Tuning a nanobody against an EexN family lipoprotein

The target is an EexN family lipoprotein from Flavobacteriales. The site is a mostly helical surface, with some loop residues, that mixes tyrosines and aliphatic side chains with acidic ones.

Target sequence: MKFKLFSIFALAIFATSSCSDPDAWDDEKKQVLIDKCDTEIYDCDCYVKTTVEAFPKAQDYNKTLENESANADAVEAYYQKLDGCMTE

Starting nanobody: QVQLVESGGGLVQAGGSLRLSCAASGNTFGINVMGWYRQTPGSQRELVATILVVNGKAAGNTNYVDSVKGRFTISGDNAKNTVYLQMSSLKPEDTAVYYCNLGKKSIFTGETDEYWGQGTQVTVSS

The predicted pose of the binder on its target:
């Protein structure tokens, strides 16, 4: 059902016809990060916050991580930022 | 992408000690599970020990097969992408080819890519 995402963001039909940003970190995209987070390695609230700060546009996160070898420097920098989220 | 080089194998008398080393090179940043497997002729490779390594730093999440607990210790060097297996109180049953393994987990897909070394022979004489 394509309206799940549109319905959530259509709460302000009259005020925000173009406010949706496909690059924005909405609750659904953040939940995907939470679901992928390894709780044995990271504090997952820290992991989500750090990811959003490192990639303010959600498309940049996907583009960078989909091809880790082509983006090795950026991926390494991202993992280094995640070190601050390690448990223990 | 990742290359693993083992060293430190050899011949030792029962009750003796050896230290195996596994140096990793190439793209080794991120979340890796490094460890040692061993194999005797006619058998499948057996897990011996693993350690979590994040960005080249051993995180201390270790796992051992029961037959080596208390005798073998896995550890890492913080800055060298190198993992060690300290083997003590060696028994003839420990005779095998020991292989280094690195499992690189993608935080994005959750999939693991595995890499293997060429193996190093450990022979424990009685």
């Amino acid at each position: 059902m394509k309206f799940k995402l549109f319905s959530i963001f259509a709460l302000a039909i009259f005020a925000t016809s173009s406010c949706s940003d496909p690059d924005a970190w909405d609750d659904e995209k953040k939940q995907v990060l939470i679901d992928k987070c390894d709780t044995e390695i990271y504090d997952c609230d820290c992991y989500v916050k750090t990811t959003v700060e490192a990639f303010p546009k959600a498309q940049d996160y996907n583009k960078t991580l989909e091809n880790e070898s082509a983006n090795a420097d950026a991926v390494e920098a991202y993992y280094q930022k995640l070190d601050g989220c390690m448990t223990e | 992408q990742v290359q693993l080089v083992e060293s430190g194998g050899g011949l030792v008398q029962a009750g003796g000690s050896l230290r195996l080393s596994c140096a990793a090179s190439g793209n080794t940043f991120g979340i890796n599970v490094m460890g040692w497997y061993r194999q005797t002729p006619g058998s499948q490779r057996e897990l011996v020990a693993t350690i979590l390594v994040v960005n080249g730093k051993a995180a201390g999440n270790t796992n051992y097969v029961d037959s080596v607990k208390g005798r073998f210790t896995i550890s890492g060097d913080n800055a060298k992408n190198t993992v060690y297996l300290q083997m003590s109180s060696l028994k003839p049953e420990d005779t095998a080819v020991y292989y280094c393994n690195l499992g690189k987990k993608s935080i994005f897909t959750g999939e693991t890519d595995e890499y293997w070394g060429q193996g190093t022979q450990v022979t424990v004489s009685s």

Residues are numbered sequentially along each chain, not by an antibody scheme. All structures and effects here are computed, not measured in experiments. Each candidate makes replacements in the nanobody and is compared with the reference, the best design so far.

Binding after N55V/S106R is predicted to be weaker. In the starting design, CDR2's Asn55 hydrogen-bonds to the target's Asp83 and Tyr79 backbone, while CDR3's Ser106 hydrogen-bonds to the target's Glu68. Valine has no polar side chain to offer, and arginine is far longer than serine. The candidate finds no reliable pose, and either replacement could be responsible.

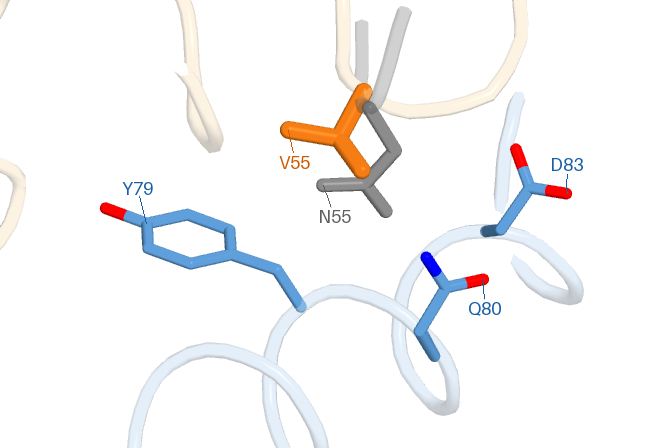
N55V near the target's Tyr79, Gln80 and Asp83, with the old side chain in gray, the new in orange and target residues in blue. Here and below, any dashes link polar atoms that lie close in one sampled model; a bond that most other predictions lack is treated as absent in the text.

When G30F is introduced into the reference, predicted binding is greatly weakened. Gly30 in CDR1 only grazes the target's Tyr79, and with phenylalanine there the binder cannot be placed confidently. The loop may need glycine's small size or its backbone freedom.

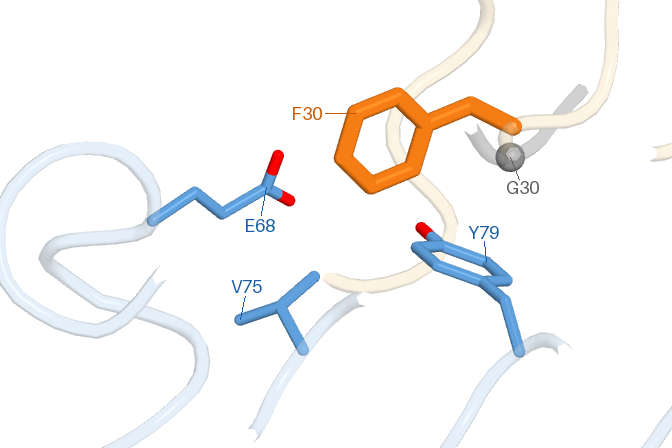
G30F with the target's Glu68, Val75 and Tyr79.

Carrying F29L/F108T, the nanobody is predicted to be a much weaker binder. Phe29 in CDR1 rests on the target's Val75, Glu76 and Tyr79. Phe108 in CDR3 lies against the target's Tyr61, Asn62, Leu65 and Glu66, its backbone hydrogen-bonded to Lys36. Losing both broad rings plausibly costs packing, but no dependable pose remains to show which matters more.

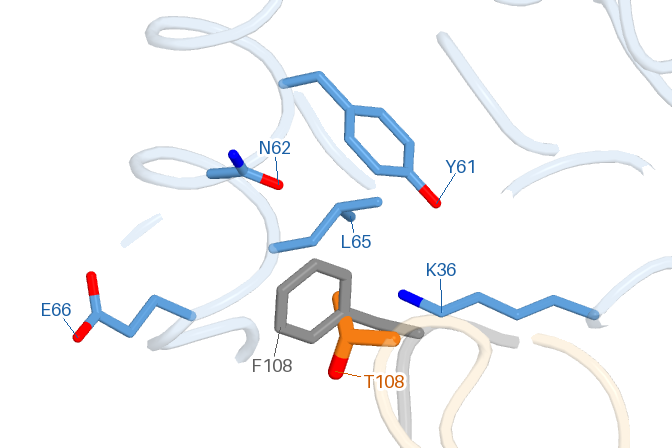
F108T with the target's Lys36, Tyr61, Asn62, Leu65 and Glu66.

What S106E produces is weaker predicted binding. Serine's hydrogen bond to the target's Glu68 gives way to glancing contact with Glu68 and Tyr79, and the neighboring Ile107 of the binder loses its backbone hydrogen bond to Tyr79. A longer, negative side chain is probably a poor partner for another glutamate.

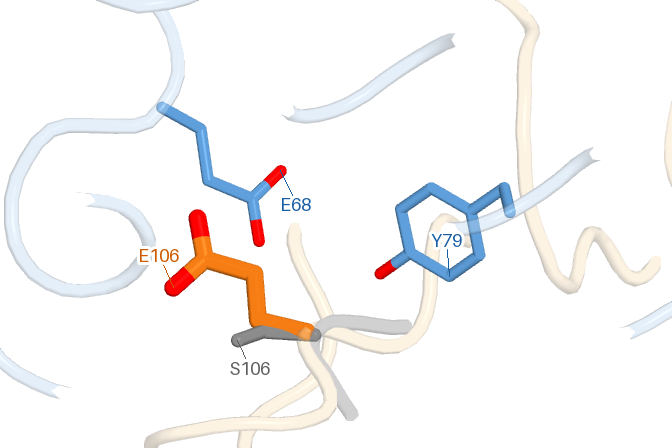
S106E beside the target's Glu68 and Tyr79.

The G30L variant's predicted affinity sinks far below the reference. Glycine's light touch on the target's Tyr79 is replaced by a bulky aliphatic group, and the pose becomes uncertain. The trouble at this position evidently extends beyond aromatic rings.

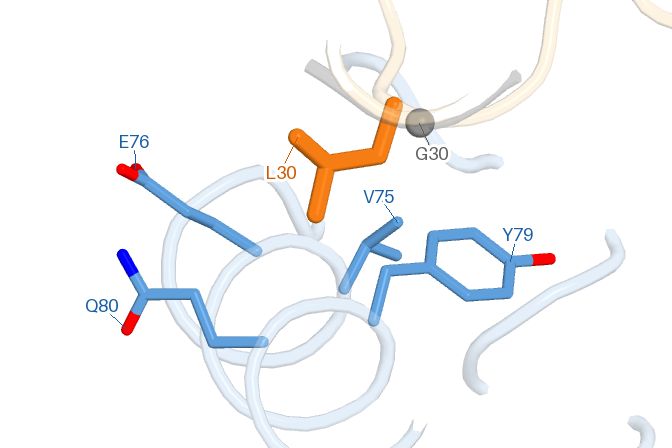
G30L with the target's Val75, Glu76, Tyr79 and Gln80.

Binding after F29L/I31W is expected to be much weaker. Besides removing the ring at 29, this enlarges CDR1's Ile31, which nestles against the target's Ile41, Tyr42 and Tyr79. Tryptophan may be too big for that space, though without a trustworthy pose or a single replacement, the two effects cannot be separated.

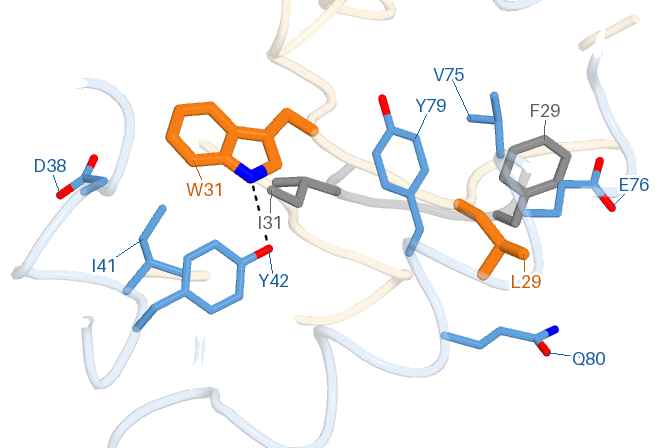
F29L/I31W with the target's Ile41, Tyr42, Val75, Glu76 and Tyr79.

With G30A/I107W in the reference, modelled binding drops sharply. Ile107 in CDR3 sits among the target's Tyr42, Tyr47 and Tyr79, where tryptophan might cause crowding. Alanine also gives up the glycine at 30. No convincing complex emerges, and the loss could come from either loop.

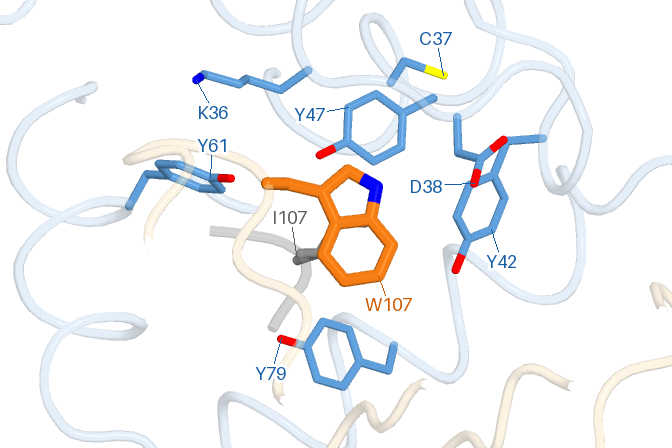
I107W with the target's Tyr42, Tyr47, Tyr61 and Tyr79.

Carrying I107Q, the nanobody is predicted to bind more weakly, and its placement is no longer clear. Glutamine puts a polar amide where isoleucine meets the target's tyrosine rings. That cluster appears to suit a compact hydrophobic side chain.

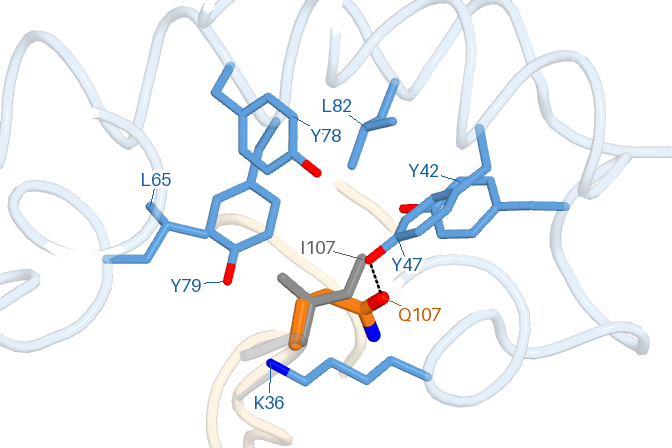
I107Q with the target's Tyr42, Tyr47, Tyr78 and Tyr79.

What F29Y produces is tighter predicted binding, and this candidate becomes the reference. Tyrosine covers the target's Val75, Glu76 and Tyr79 just as phenylalanine does. Its hydroxyl may suit the partly polar surroundings, but no new hydrogen bond appears, so the contacts leave the gain unexplained.

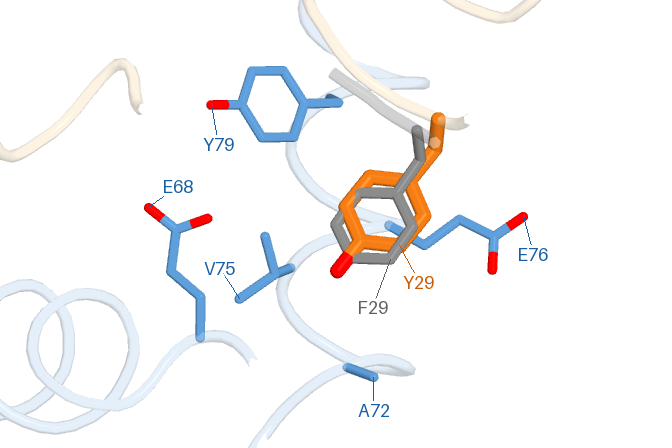
F29Y with the target's Ala72, Val75, Glu76 and Tyr79.

The F108Y variant's computed affinity rises above the reference, and it is carried forward along with Tyr29. The ring still lies on the target's Tyr61, Asn62, Leu65 and Glu66, and the backbone still bonds to Lys36. A hydrogen bond to Asn62 is new. The likely benefit is an added polar contact at no cost in packing.

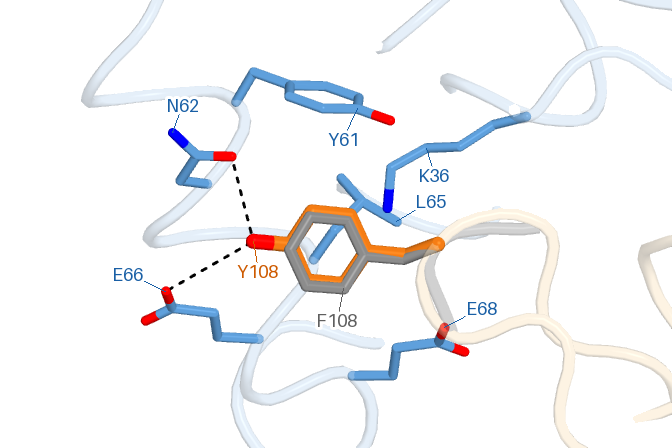
F108Y with the target's Lys36, Tyr61, Asn62, Leu65 and Glu66.

Binding after Y29V/G30S is predicted to be far weaker, with no well-defined pose. Valine removes the ring from the target's Val75, Glu76 and Tyr79, while serine adds a side chain where glycine skims Tyr79. Both resemble changes in earlier losing candidates, and this pair does not isolate either.

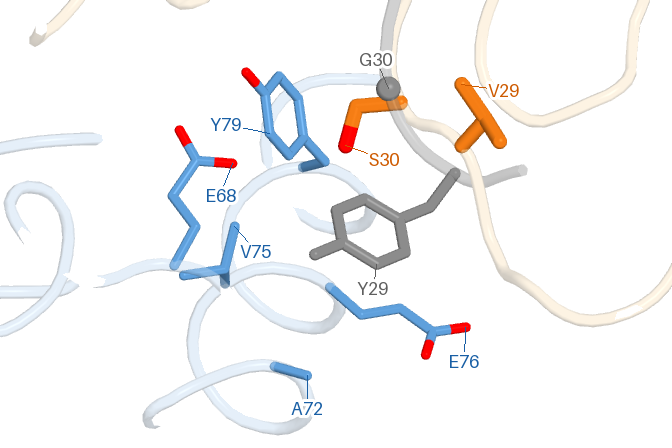
Y29V/G30S laid onto the earlier design's pose, with the target's Glu68, Val75, Glu76 and Tyr79.

When N27M/T112V is introduced, predicted binding improves, and both replacements join the reference. Asn27 in CDR1 has no lasting contact with the target, whereas methionine brushes its Glu68, Ser69 and Ala72. Position 112 in CDR3 makes no steady contact as either threonine or valine. Such light contact does little to explain the gain, and neither replacement can claim it alone.

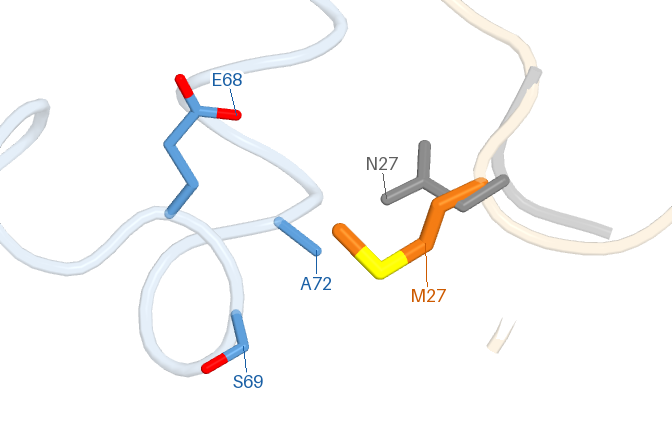
N27M near the target's Glu68, Ser69 and Ala72.

Carrying N55L, the nanobody is expected to be a far weaker binder. In the current reference, Asn55 packs against the target's Tyr79, Gln80 and Asp83 as well as hydrogen-bonding to Asp83 and the Tyr79 backbone. Leucine, similar in size but nonpolar, only skims Gln80 and Asp83. The binder's Ile31 also loses its packing on Tyr79, although Met27 settles onto the target's Ser69. The amide's hydrogen bonds seem to anchor this region.

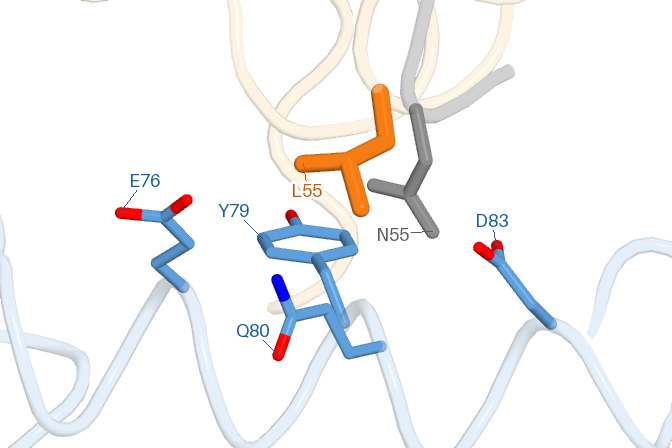
N55L with the target's Glu76, Tyr79, Gln80 and Asp83.

What S106R produces on its own is weaker modelled binding. Arginine might look like a natural partner for the target's Glu68, yet it forms no salt bridge and just grazes Glu68 and Tyr79. Serine's hydrogen bond is lost, and a new one from the binder's Tyr108 to the target's Glu66 does not compensate. With both charges disfavored, a short hydrogen-bonding group appears to be what fits.

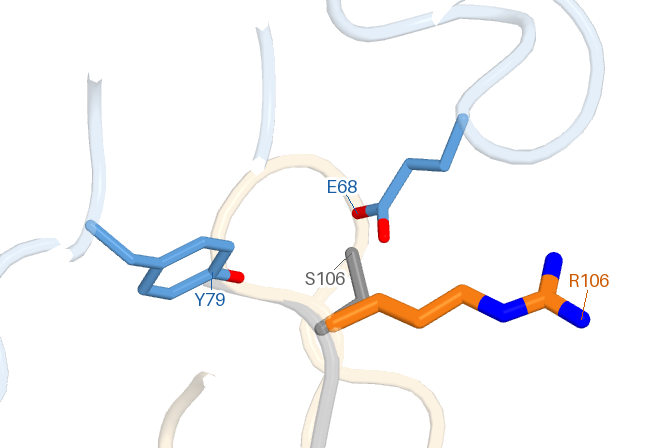
S106R beside the target's Glu68 and Tyr79.

The N55S variant's predicted affinity falls below the reference. Serine keeps a hydrogen bond to the target's Asp83 but loses the bond to the Tyr79 backbone and asparagine's packing. The binder's Ile31 again slips off Tyr79, while Met27 and Val54 gain packing on the target's Ala72 and Ile41, respectively. The loss is smaller than with leucine, perhaps because part of the polar anchor survives.

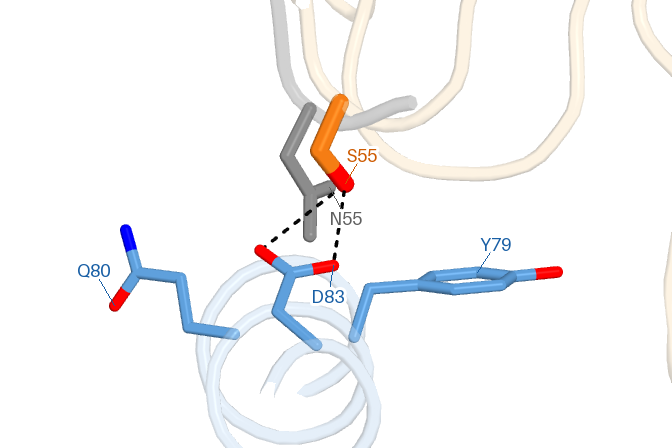
N55S with the target's Tyr79, Gln80 and Asp83.

Binding after V54L/Y108L is computed to be much weaker. In CDR2, Leu54 keeps valine's contact with the target's Met86 and adds Ile41. Leu108 touches the same patch as tyrosine but lacks the hydrogen bonds to the target's Asn62 and Lys36. The binder's Ile107 trades the target's Tyr42 for Leu65 and Tyr78, and Asn55 stops packing on Gln80. The missing hydrogen bonds are a plausible cause, though Leu54 may contribute.

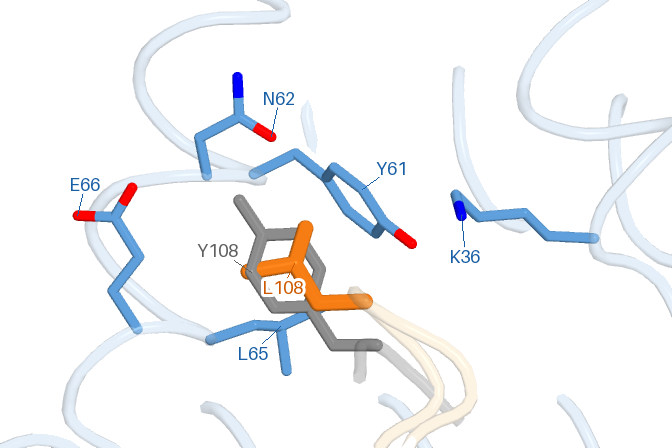
Y108L with the target's Lys36, Tyr61, Asn62, Leu65 and Glu66.

When M27V is introduced, predicted binding is essentially unchanged, so the reference keeps methionine. Valine makes no steady contact where methionine brushes the target's Glu68, Ser69 and Ala72, which suggests those touches contribute little.

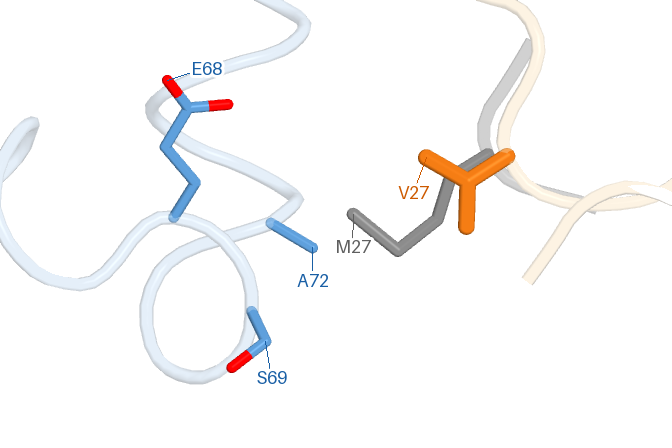
M27V near the target's Glu68, Ser69 and Ala72.

The best design overall carries N27M/F29Y/F108Y/T112V. It has a confidently modelled interface and is predicted to bind far better than the starting nanobody.

Final sequence: QVQLVESGGGLVQAGGSLRLSCAASGMTYGINVMGWYRQTPGSQRELVATILVVNGKAAGNTNYVDSVKGRFTISGDNAKNTVYLQMSSLKPEDTAVYYCNLGKKSIYTGEVDEYWGQGTQVTVSS

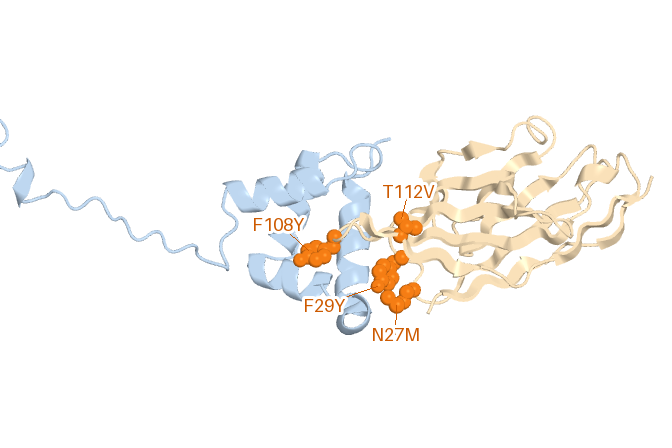
The final complex, with the target in pale blue, the binder in pale orange and side chains that differ from the start as orange spheres.

For this target, the predictions favor a binder gathered around its Tyr79, which the nanobody's Tyr29, Ile31, Asn55 and Ile107 all contact. They favor tyrosine at binder positions 29 and 108, covering the target's Val75 and Leu65 patches, with the latter ring also offering a hydrogen bond to Asn62. Isoleucine suits the tyrosine-lined spots at 31 and 107, although 31 is never varied alone. Asparagine at 55 and serine at 106 supply short polar links to the target's Asp83 and Glu68. The binder's Leu52 and Val54 pack on the target's Ile41 and Met86, and Lys105 forms a salt bridge with Asp38, though their individual worth is untested. Position 27 accepts methionine or valine.

The predictions argue against bulk in place of Gly30, a nonpolar or shorter side chain at 55, long charged residues at 106 and a polar amide at 107. Every candidate that drops a ring at 29 or 108, or adds tryptophan at 31 or 107, also fares badly, though always alongside another replacement.